# Nanobody changes against an Lrp/AsnC family transcriptional regulator

Target, an Lrp/AsnC family transcriptional regulator from Rhizobiaceae: MICVFVQLQCRPGTAYDVADRLYEREICSELYSTSGEFDLMAKIYMPEGTDVGHFINNKVLDIDGIVRSLTTMTFKAF

Starting nanobody, numbered sequentially rather than by an antibody scheme: QVQLQESGGGLVQSGGSLRLSCAASRNISDMVLMGWYRQAPGNQRELVASIQQTGSVSYVDSVKGRFTISRDIAENTVYLQMNSLNPEDTAVYYCKGLFAEGSLILPYWGKGTQVTVSS

Backbone model:
């Protein structure tokens, strides 16, 4: 499994609706409310060999309310 | 850990009304969002109505003006008042809640209650 973190900036008043959509689509294992420039941080697992950019564009970024995102890839733990 | 229990489903004639209840095992003042989904046989589960922590409500277009979502914080319960029911409203209705545990947002689902609208 590949693990990525996706930070999402949402339009005012939409963050909880976006959170609901993420869980309804069953794409995140953990979802956090955050402060600063982003409103949500999602922990997302996907199969080995998945095109991460394609997956995020198709499964995450088409949710209404998302303004921008930042995807952070992970490596094996130290 | 949150448990959600739906009640109030049943058989009703077209044009009739039902009120669904969703009792939560945790204080619903701590929810960030609660809502109702429904699933008819052969269809995908769809959002029907939701209520945010702020009290802000949202509805799918097909139920606007007919359904009302509300909450009773003292009873730890969210309601769906369904009026002017028609056979297309026949489905299993699920309660869903998003609750905060620290910074973590966690989803919980009820087991569902059947609503059947006869013509």
């Amino acid at each position: 499994m590949i693990c990525v973190f996706v930070q999402l900036q949402c339009r005012p008043g939409t963050a909880y609706d976006v959170a609901d959509r993420l869980y309804e689509r069953e794409i995140c294992s953990e979802l956090y409310s955050t402060s600063g420039e982003f409103d949500l941080m999602a922990k997302i697992y996907m199969p080995e060999g998945t095109d991460v950019g394609h997956f995020i564009n198709n499964k995450v970024l088409d949710i209404d309310g998302i303004v921008r995102s930042l995807t952070t890839m992970t490596f094996k733990a130290f | 850990q949150v448990q959600l229990q739906e009640s109030g489903g049943g058989l009703v004639q077209s044009g009739g009304s039902l009120r669904l209840s969703c009792a939560a095992s945790r204080n619903i003042s701590d929810m960030v969002l609660m809502g109702w989904y429904r699933q008819a046989p052969g269809n995908q589960r769809e959002l029907v109505a939701s209520i945010q922590q702020t009290g802000s409500v949202s509805y799918v277009d097909s139920v606007k003006g007919r359904f009302t979502i509300s909450r009773d914080i003292a009873e730890n319960t969210v309601y769906l008042q369904m009026n002017s029911l028609n056979p297309e409203d026949t489905a299993v209705y699920y309660c869903k809640g998003l609750f905060a545990e620290g910074s973590l947002i966690l989803p919980y689902w009820g087991k569902g209650t059947q609503v059947t609208v006869s013509s």

None of these binders was made or assayed; all structures and binding effects are predictions.

## Trial 1: Ser103→Met

The binder's Ser103, in CDR3, hydrogen-bonded backbone to backbone with Ser33 on a target strand. Applied to the starting design, Ser103→Met was predicted to disfavor binding. The variant could not be placed reliably. Methionine retains the same backbone groups, so its longer side chain may have disturbed the pairing.

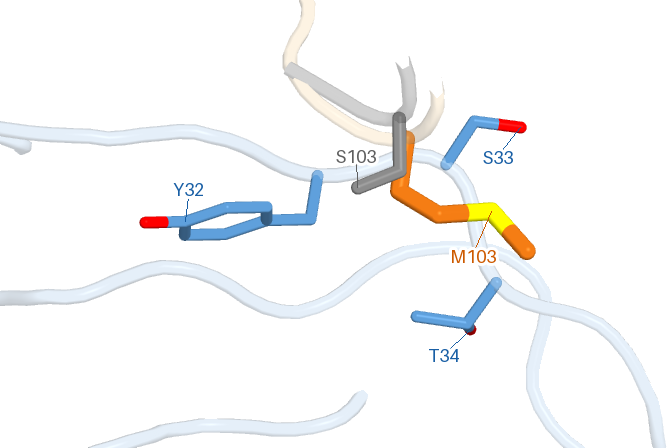
Ser103→Met beside target Tyr32, Ser33 and Thr34, with the old side chain gray, the new one orange and the target blue. Only one of the repeated predictions is pictured each time, with dashes for its possible hydrogen bonds; the discussion ignores those that don't recur across predictions.

## Trial 2: Ile105→Gln

The binder's Ile105, also in CDR3, lay against target Ser33, and its backbone hydrogen-bonded to target Tyr23 and the backbone of Leu31. With glutamine here, predicted affinity was sharply lowered relative to the running best. No dependable pose emerged; a polar amide probably suited these largely nonpolar surroundings poorly.

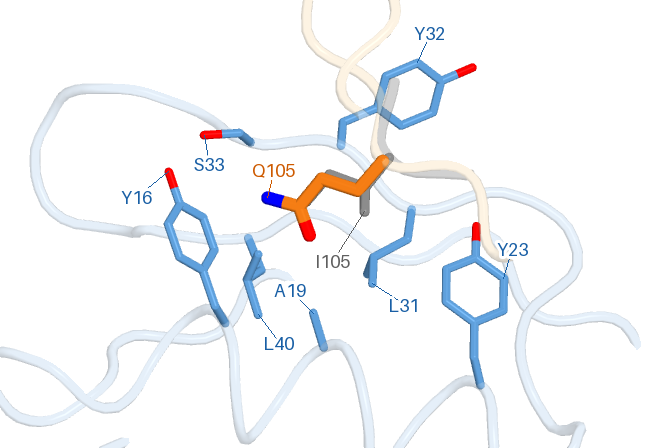
Ile105→Gln, overlaid on the earlier pose, near target Tyr23, Leu31 and Ser33.

## Trial 3: Ile105→Tyr

Tyrosine next replaced the isoleucine beside target Tyr23, Leu31 and Ser33. Computed affinity turned out much lower. The binding geometry was uncertain, but a rigid ring may have been too large for the space.

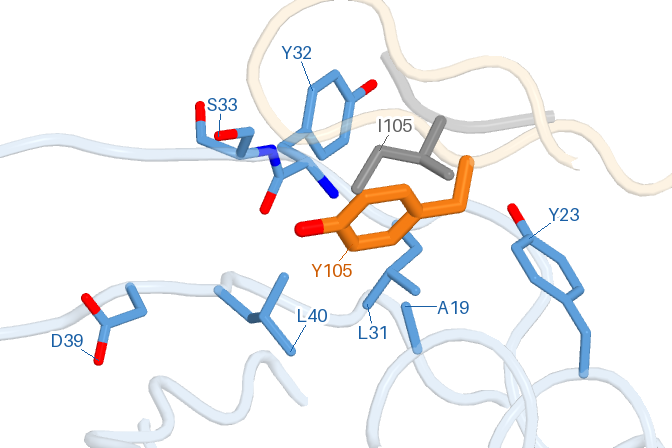
Ile105→Tyr, overlaid on the earlier pose, near target Tyr23, Leu31 and Ser33.

## Trial 4: Ile105→Trp

Grafting tryptophan onto the running best at the same site, against target Ser33, greatly loosened its predicted grip. The complex was again poorly defined. Extra hydrophobic surface apparently could not make up for the wrong shape.

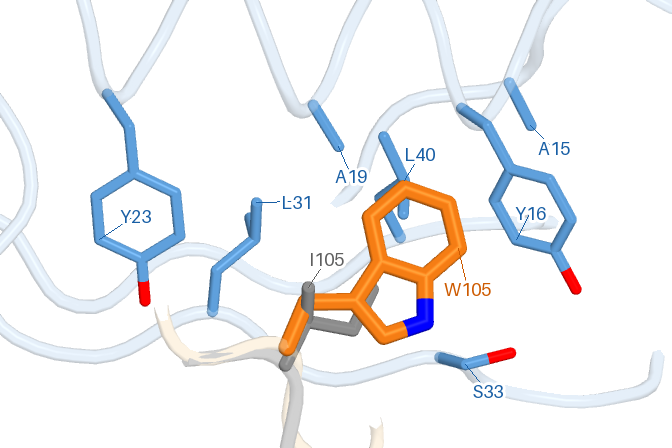
Ile105→Trp, overlaid on the earlier pose, near target Tyr16, Tyr23 and Leu31.

## Trial 5: Leu104→Thr

The binder's Leu104, in CDR3, rested on the target's strand residue Tyr32. The model suggested that Leu104→Thr left affinity far lower than before. It offered no trustworthy pose. Shorter and more polar, threonine probably covered the aromatic ring less well.

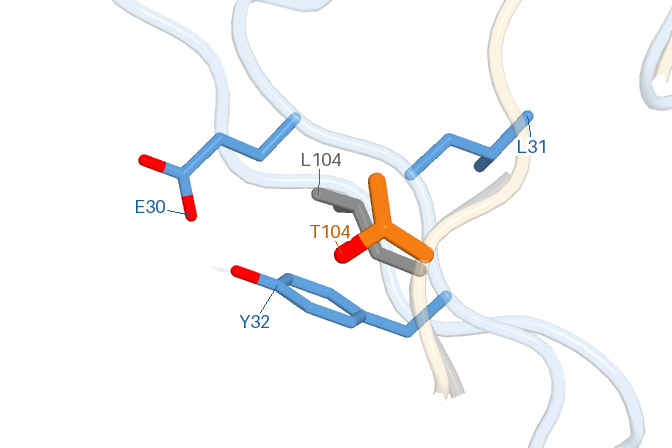
Leu104→Thr beside target Glu30, Leu31 and Tyr32.

## Trial 6: Leu33→Phe

The binder's Leu33, in CDR1, contacted Tyr16 and Asp20 on a target helix. Applied to the running best, Leu33→Phe was predicted to disfavor binding strongly. Its placement was unresolved, though a broad ring might have crowded the helix.

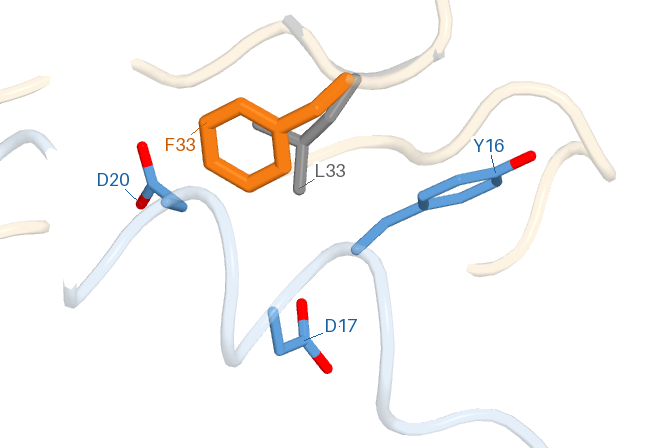
Leu33→Phe, overlaid on the earlier pose, near target Tyr16, Asp17 and Asp20.

## Trial 7: Gln52→Tyr

The binder's Gln52, in CDR2, grazed the target's loop residue Gly13 and helical Tyr16 and Asp17. With tyrosine instead, modelled affinity was lowered. No reliable arrangement was found. Glutamine's flexible amide may have fitted this polar edge better than a ring.

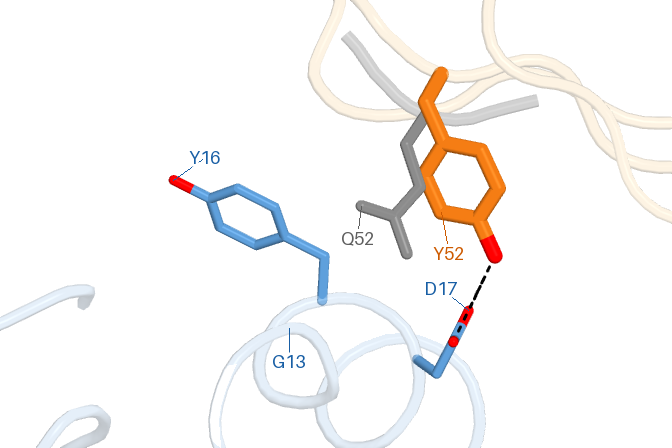
Gln52→Tyr beside target Gly13, Tyr16 and Asp17.

## Trial 8: Ile105→Val

This change trimmed one carbon from the binder side chain touching target Ser33. Predicted affinity turned out far lower, and the pose was doubtful. Valine keeps isoleucine's branching and nonpolar character, so length also seemed to matter.

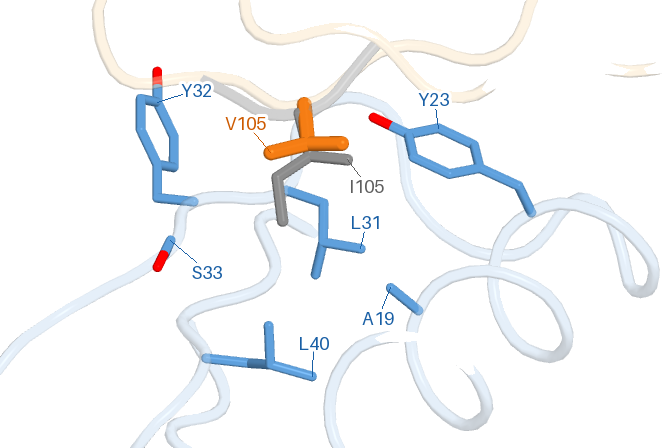
Ile105→Val, overlaid on the earlier pose, near target Ala19, Tyr23 and Leu31.

## Trial 9: Leu104→Pro

Proline replaced the binder leucine lying on target Tyr32. Grafting it onto the running best severely loosened the computed grip. The variant had no settled position. Proline has less reach and may also have distorted the backbone between the hydrogen-bonding binder residues 103 and 105.

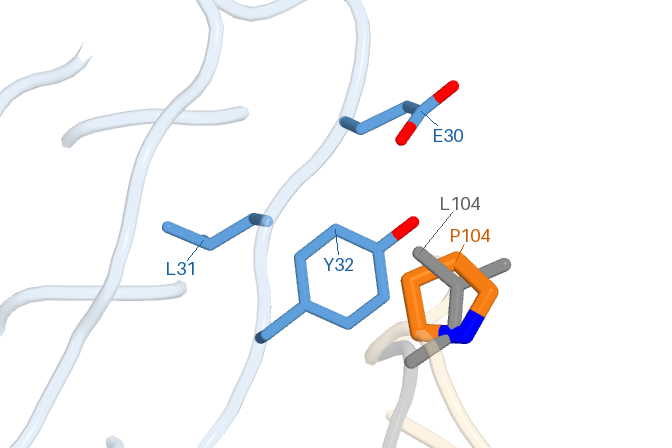
Leu104→Pro beside target Glu30, Leu31 and Tyr32.

## Trial 10: Ile105→Met

Methionine offered a flexible, unbranched substitute for the isoleucine beside target Leu31 and Ser33. The model suggested that it left affinity much lower than before, without a credible pose. Together with the earlier substitutions, this pointed to a need for isoleucine's particular shape.

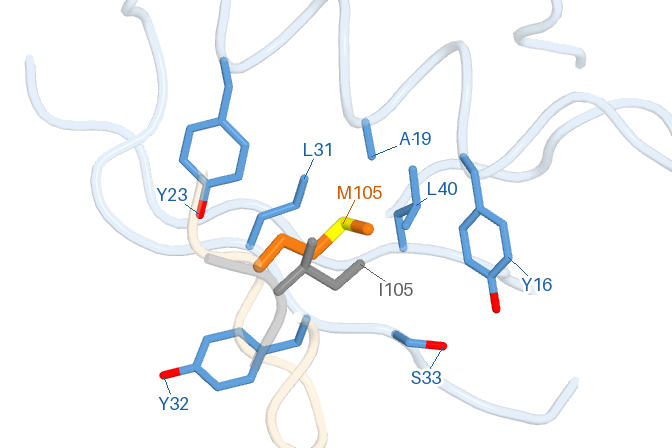
Ile105→Met, overlaid on the earlier pose, near target Tyr23, Leu31 and Leu40.

## Trial 11: Ser103→Val

This change returned to the binder serine paired with target Ser33. Applied to the running best, valine was predicted to disfavor binding heavily. Its contacts could not be established. Like methionine, it was bulkier and lacked a hydroxyl, and either difference could have mattered.

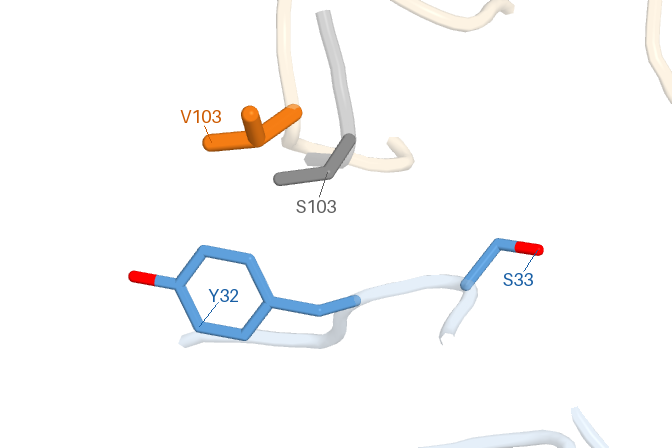
Ser103→Val beside target Tyr32 and Ser33.

## Trial 12: Ala100→Leu

The binder's Ala100, in CDR3, had no persistent target contact. With leucine there, predicted affinity was raised, and this variant became the running best.

Leu100 only brushed target Tyr16 and Ser33. Elsewhere, binder Ile105 gained packing against target Tyr23 and Tyr32, and the binder's framework Tyr37 gained a hydrogen bond to target Arg21. Binder Lys96 lost its hydrogen bond to the backbone of target Asp20. Leucine may have filled spare room and helped CDR3 settle.

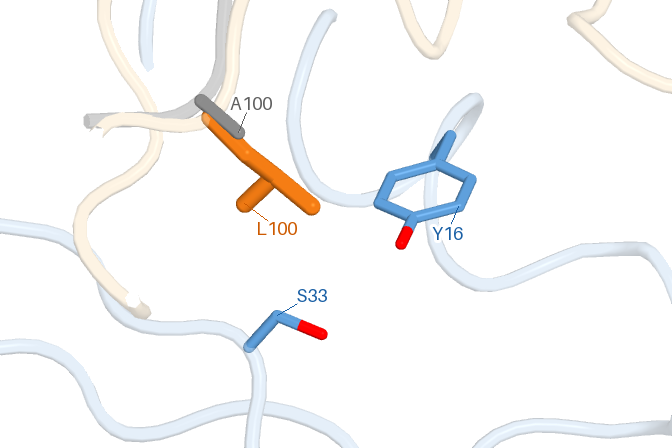
Ala100→Leu beside target Tyr16 and Ser33.

## Trial 13: Ile105→Val

Valine was tried again with Leu100 present. Binder Ile105 now nestled among target Tyr16, Tyr23, Leu31, Tyr32 and Ser33, retaining its backbone hydrogen bonds. Computed affinity following the change turned out far lower, with no convincing pose. Leu100 evidently could not compensate for the shorter side chain.

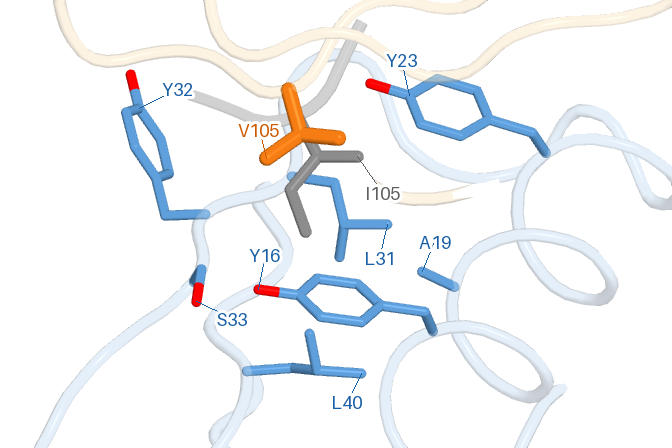
Ile105→Val, overlaid on the earlier pose, near target Tyr16, Tyr23 and Leu31.

## Trial 14: Val32→Ala

The binder's Val32, in CDR1, leaned on target Tyr16. Grafting Val32→Ala onto the running best improved its predicted grip, and the change was kept. Ala32 still touched Tyr16, while binder Ile105 lost its packing against target Tyr23. The contacts did not explain the gain, although a smaller side chain may have eased crowding.

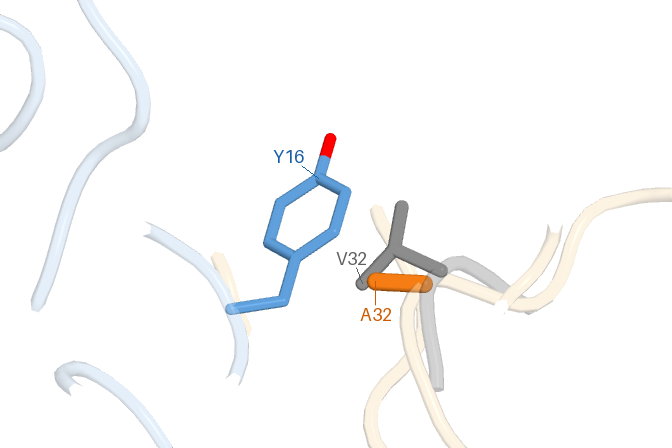
Val32→Ala beside target Tyr16.

## Trial 15: Leu100→Tyr

The binder's Leu100 made only light contact with target Tyr16 and Ser33. The model suggested that tyrosine left affinity far lower than before. Yet Tyr100 pressed against both residues and hydrogen-bonded to Tyr16, so the contacts alone did not account for the loss. Perhaps a space that accommodated leucine held a ring only with strain.

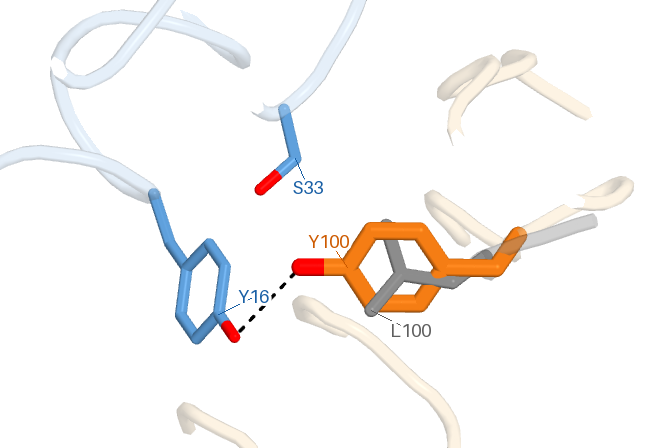
Leu100→Tyr beside target Tyr16 and Ser33.

## Trial 16: Ala32→Met

The binder's Ala32 sat against target Tyr16. Applied to the running best, Ala32→Met was predicted to disfavor binding. Met32 kept that contact, and binder Leu33, Leu104 and Ile105 gained packing against target Asp17, Glu30 and Tyr23, respectively. More contact again brought no benefit. Since alanine outperformed both valine and methionine, this position probably preferred little bulk.

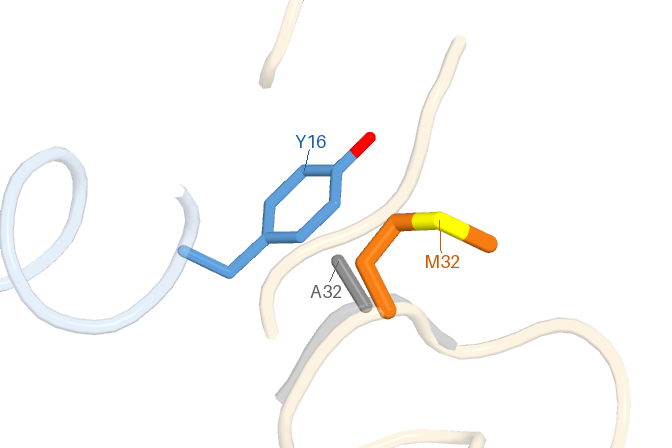
Ala32→Met beside target Tyr16.

## Trial 17: Leu104→Gly

This change removed the binder side chain covering target Tyr32. Relative to the running best, modelled affinity was greatly lowered. Gly104 merely skimmed target Leu31 and Tyr32, although binder Leu100 now lay more firmly on target Tyr16. As with threonine and proline, the likely cost was lost nonpolar cover for Tyr32.

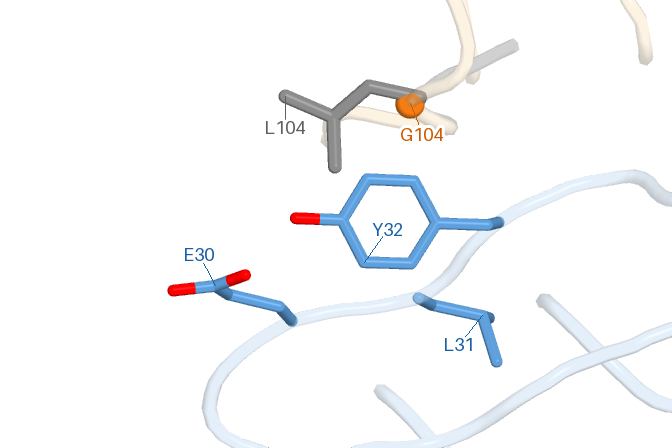
Leu104→Gly beside target Glu30, Leu31 and Tyr32.

## Trial 18: Ser58→Lys

The binder's Ser58, in CDR2, had no lasting contact with the target. Predicted affinity following Ser58→Lys turned out higher, and the change was carried forward. Lys58 just reached target Asp17. Attraction between opposite charges was a plausible reason, though no salt bridge was seen.

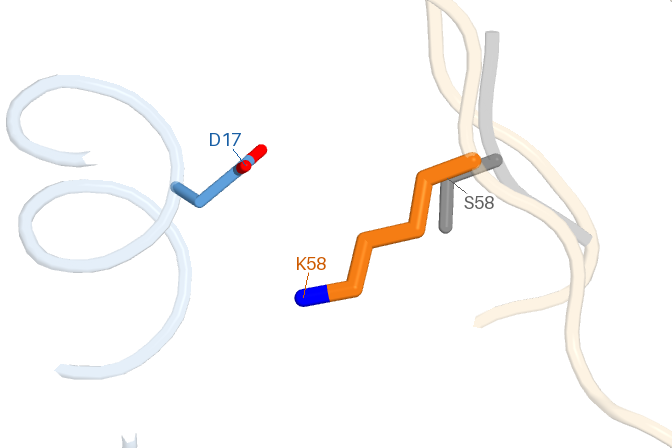
Ser58→Lys beside target Asp17.

## Trial 19: Ile28→Leu

The binder's Ile28, in CDR1, did not consistently touch the target. Grafting Ile28→Leu onto the running best left its predicted grip about the same, and the change was not kept. Leu28 also stayed clear, so this similar side chain probably had little to alter.

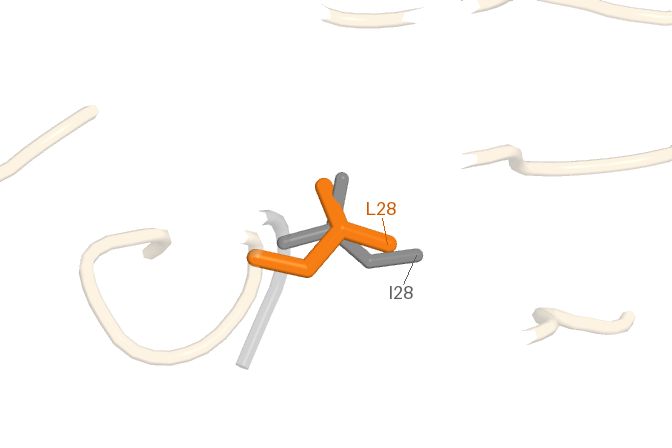
Ile28→Leu, with no target residue close enough to be drawn.

## The final design

The overall best carried Val32→Ala + Ser58→Lys + Ala100→Leu. It was predicted to bind far better than the starting design, with moderate confidence in the modelled interface.

Final sequence: QVQLQESGGGLVQSGGSLRLSCAASRNISDMALMGWYRQAPGNQRELVASIQQTGSVKYVDSVKGRFTISRDIAENTVYLQMNSLNPEDTAVYYCKGLFLEGSLILPYWGKGTQVTVSS

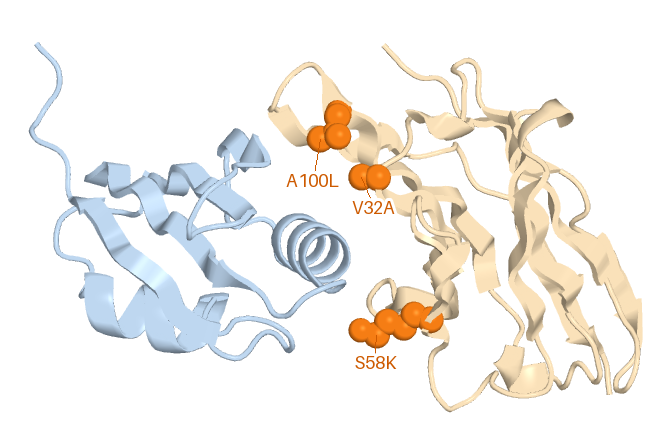
The final complex, with the target pale blue, the binder pale orange and the changed side chains as orange spheres.

## What this target wants from a binder

The predictions favored a CDR3 paired through its backbone with target Leu31 and Ser33. That stretch needed a small, polar serine at binder position 103, leucine at 104 to cover target Tyr32, and isoleucine at 105 among target Tyr16, Leu31, Tyr32 and Ser33. Every replacement tried at these positions lowered predicted affinity.

Around target Tyr16, the predictions favored modest nonpolar side chains on the binder: alanine at 32 and leucine at 33 and 100. Near target Asp17 they favored polar or positive ones: Gln52, which in the final model hydrogen-bonded to Asp17 and the Gly13 backbone, and Lys58.

Other binder contacts were never varied, so their preferences remained untested. Lys96 formed a salt bridge with target Asp20, and Tyr37 hydrogen-bonded to Asp20 and Arg21 while touching Glu24. Leu98 lay against target Ala19 and Asp20, and Pro107 against Tyr23.

The predictions argued against aromatic rings at binder positions 33, 52, 100 and 105, added bulk at 32 or 103, and shorter side chains at 104 or 105.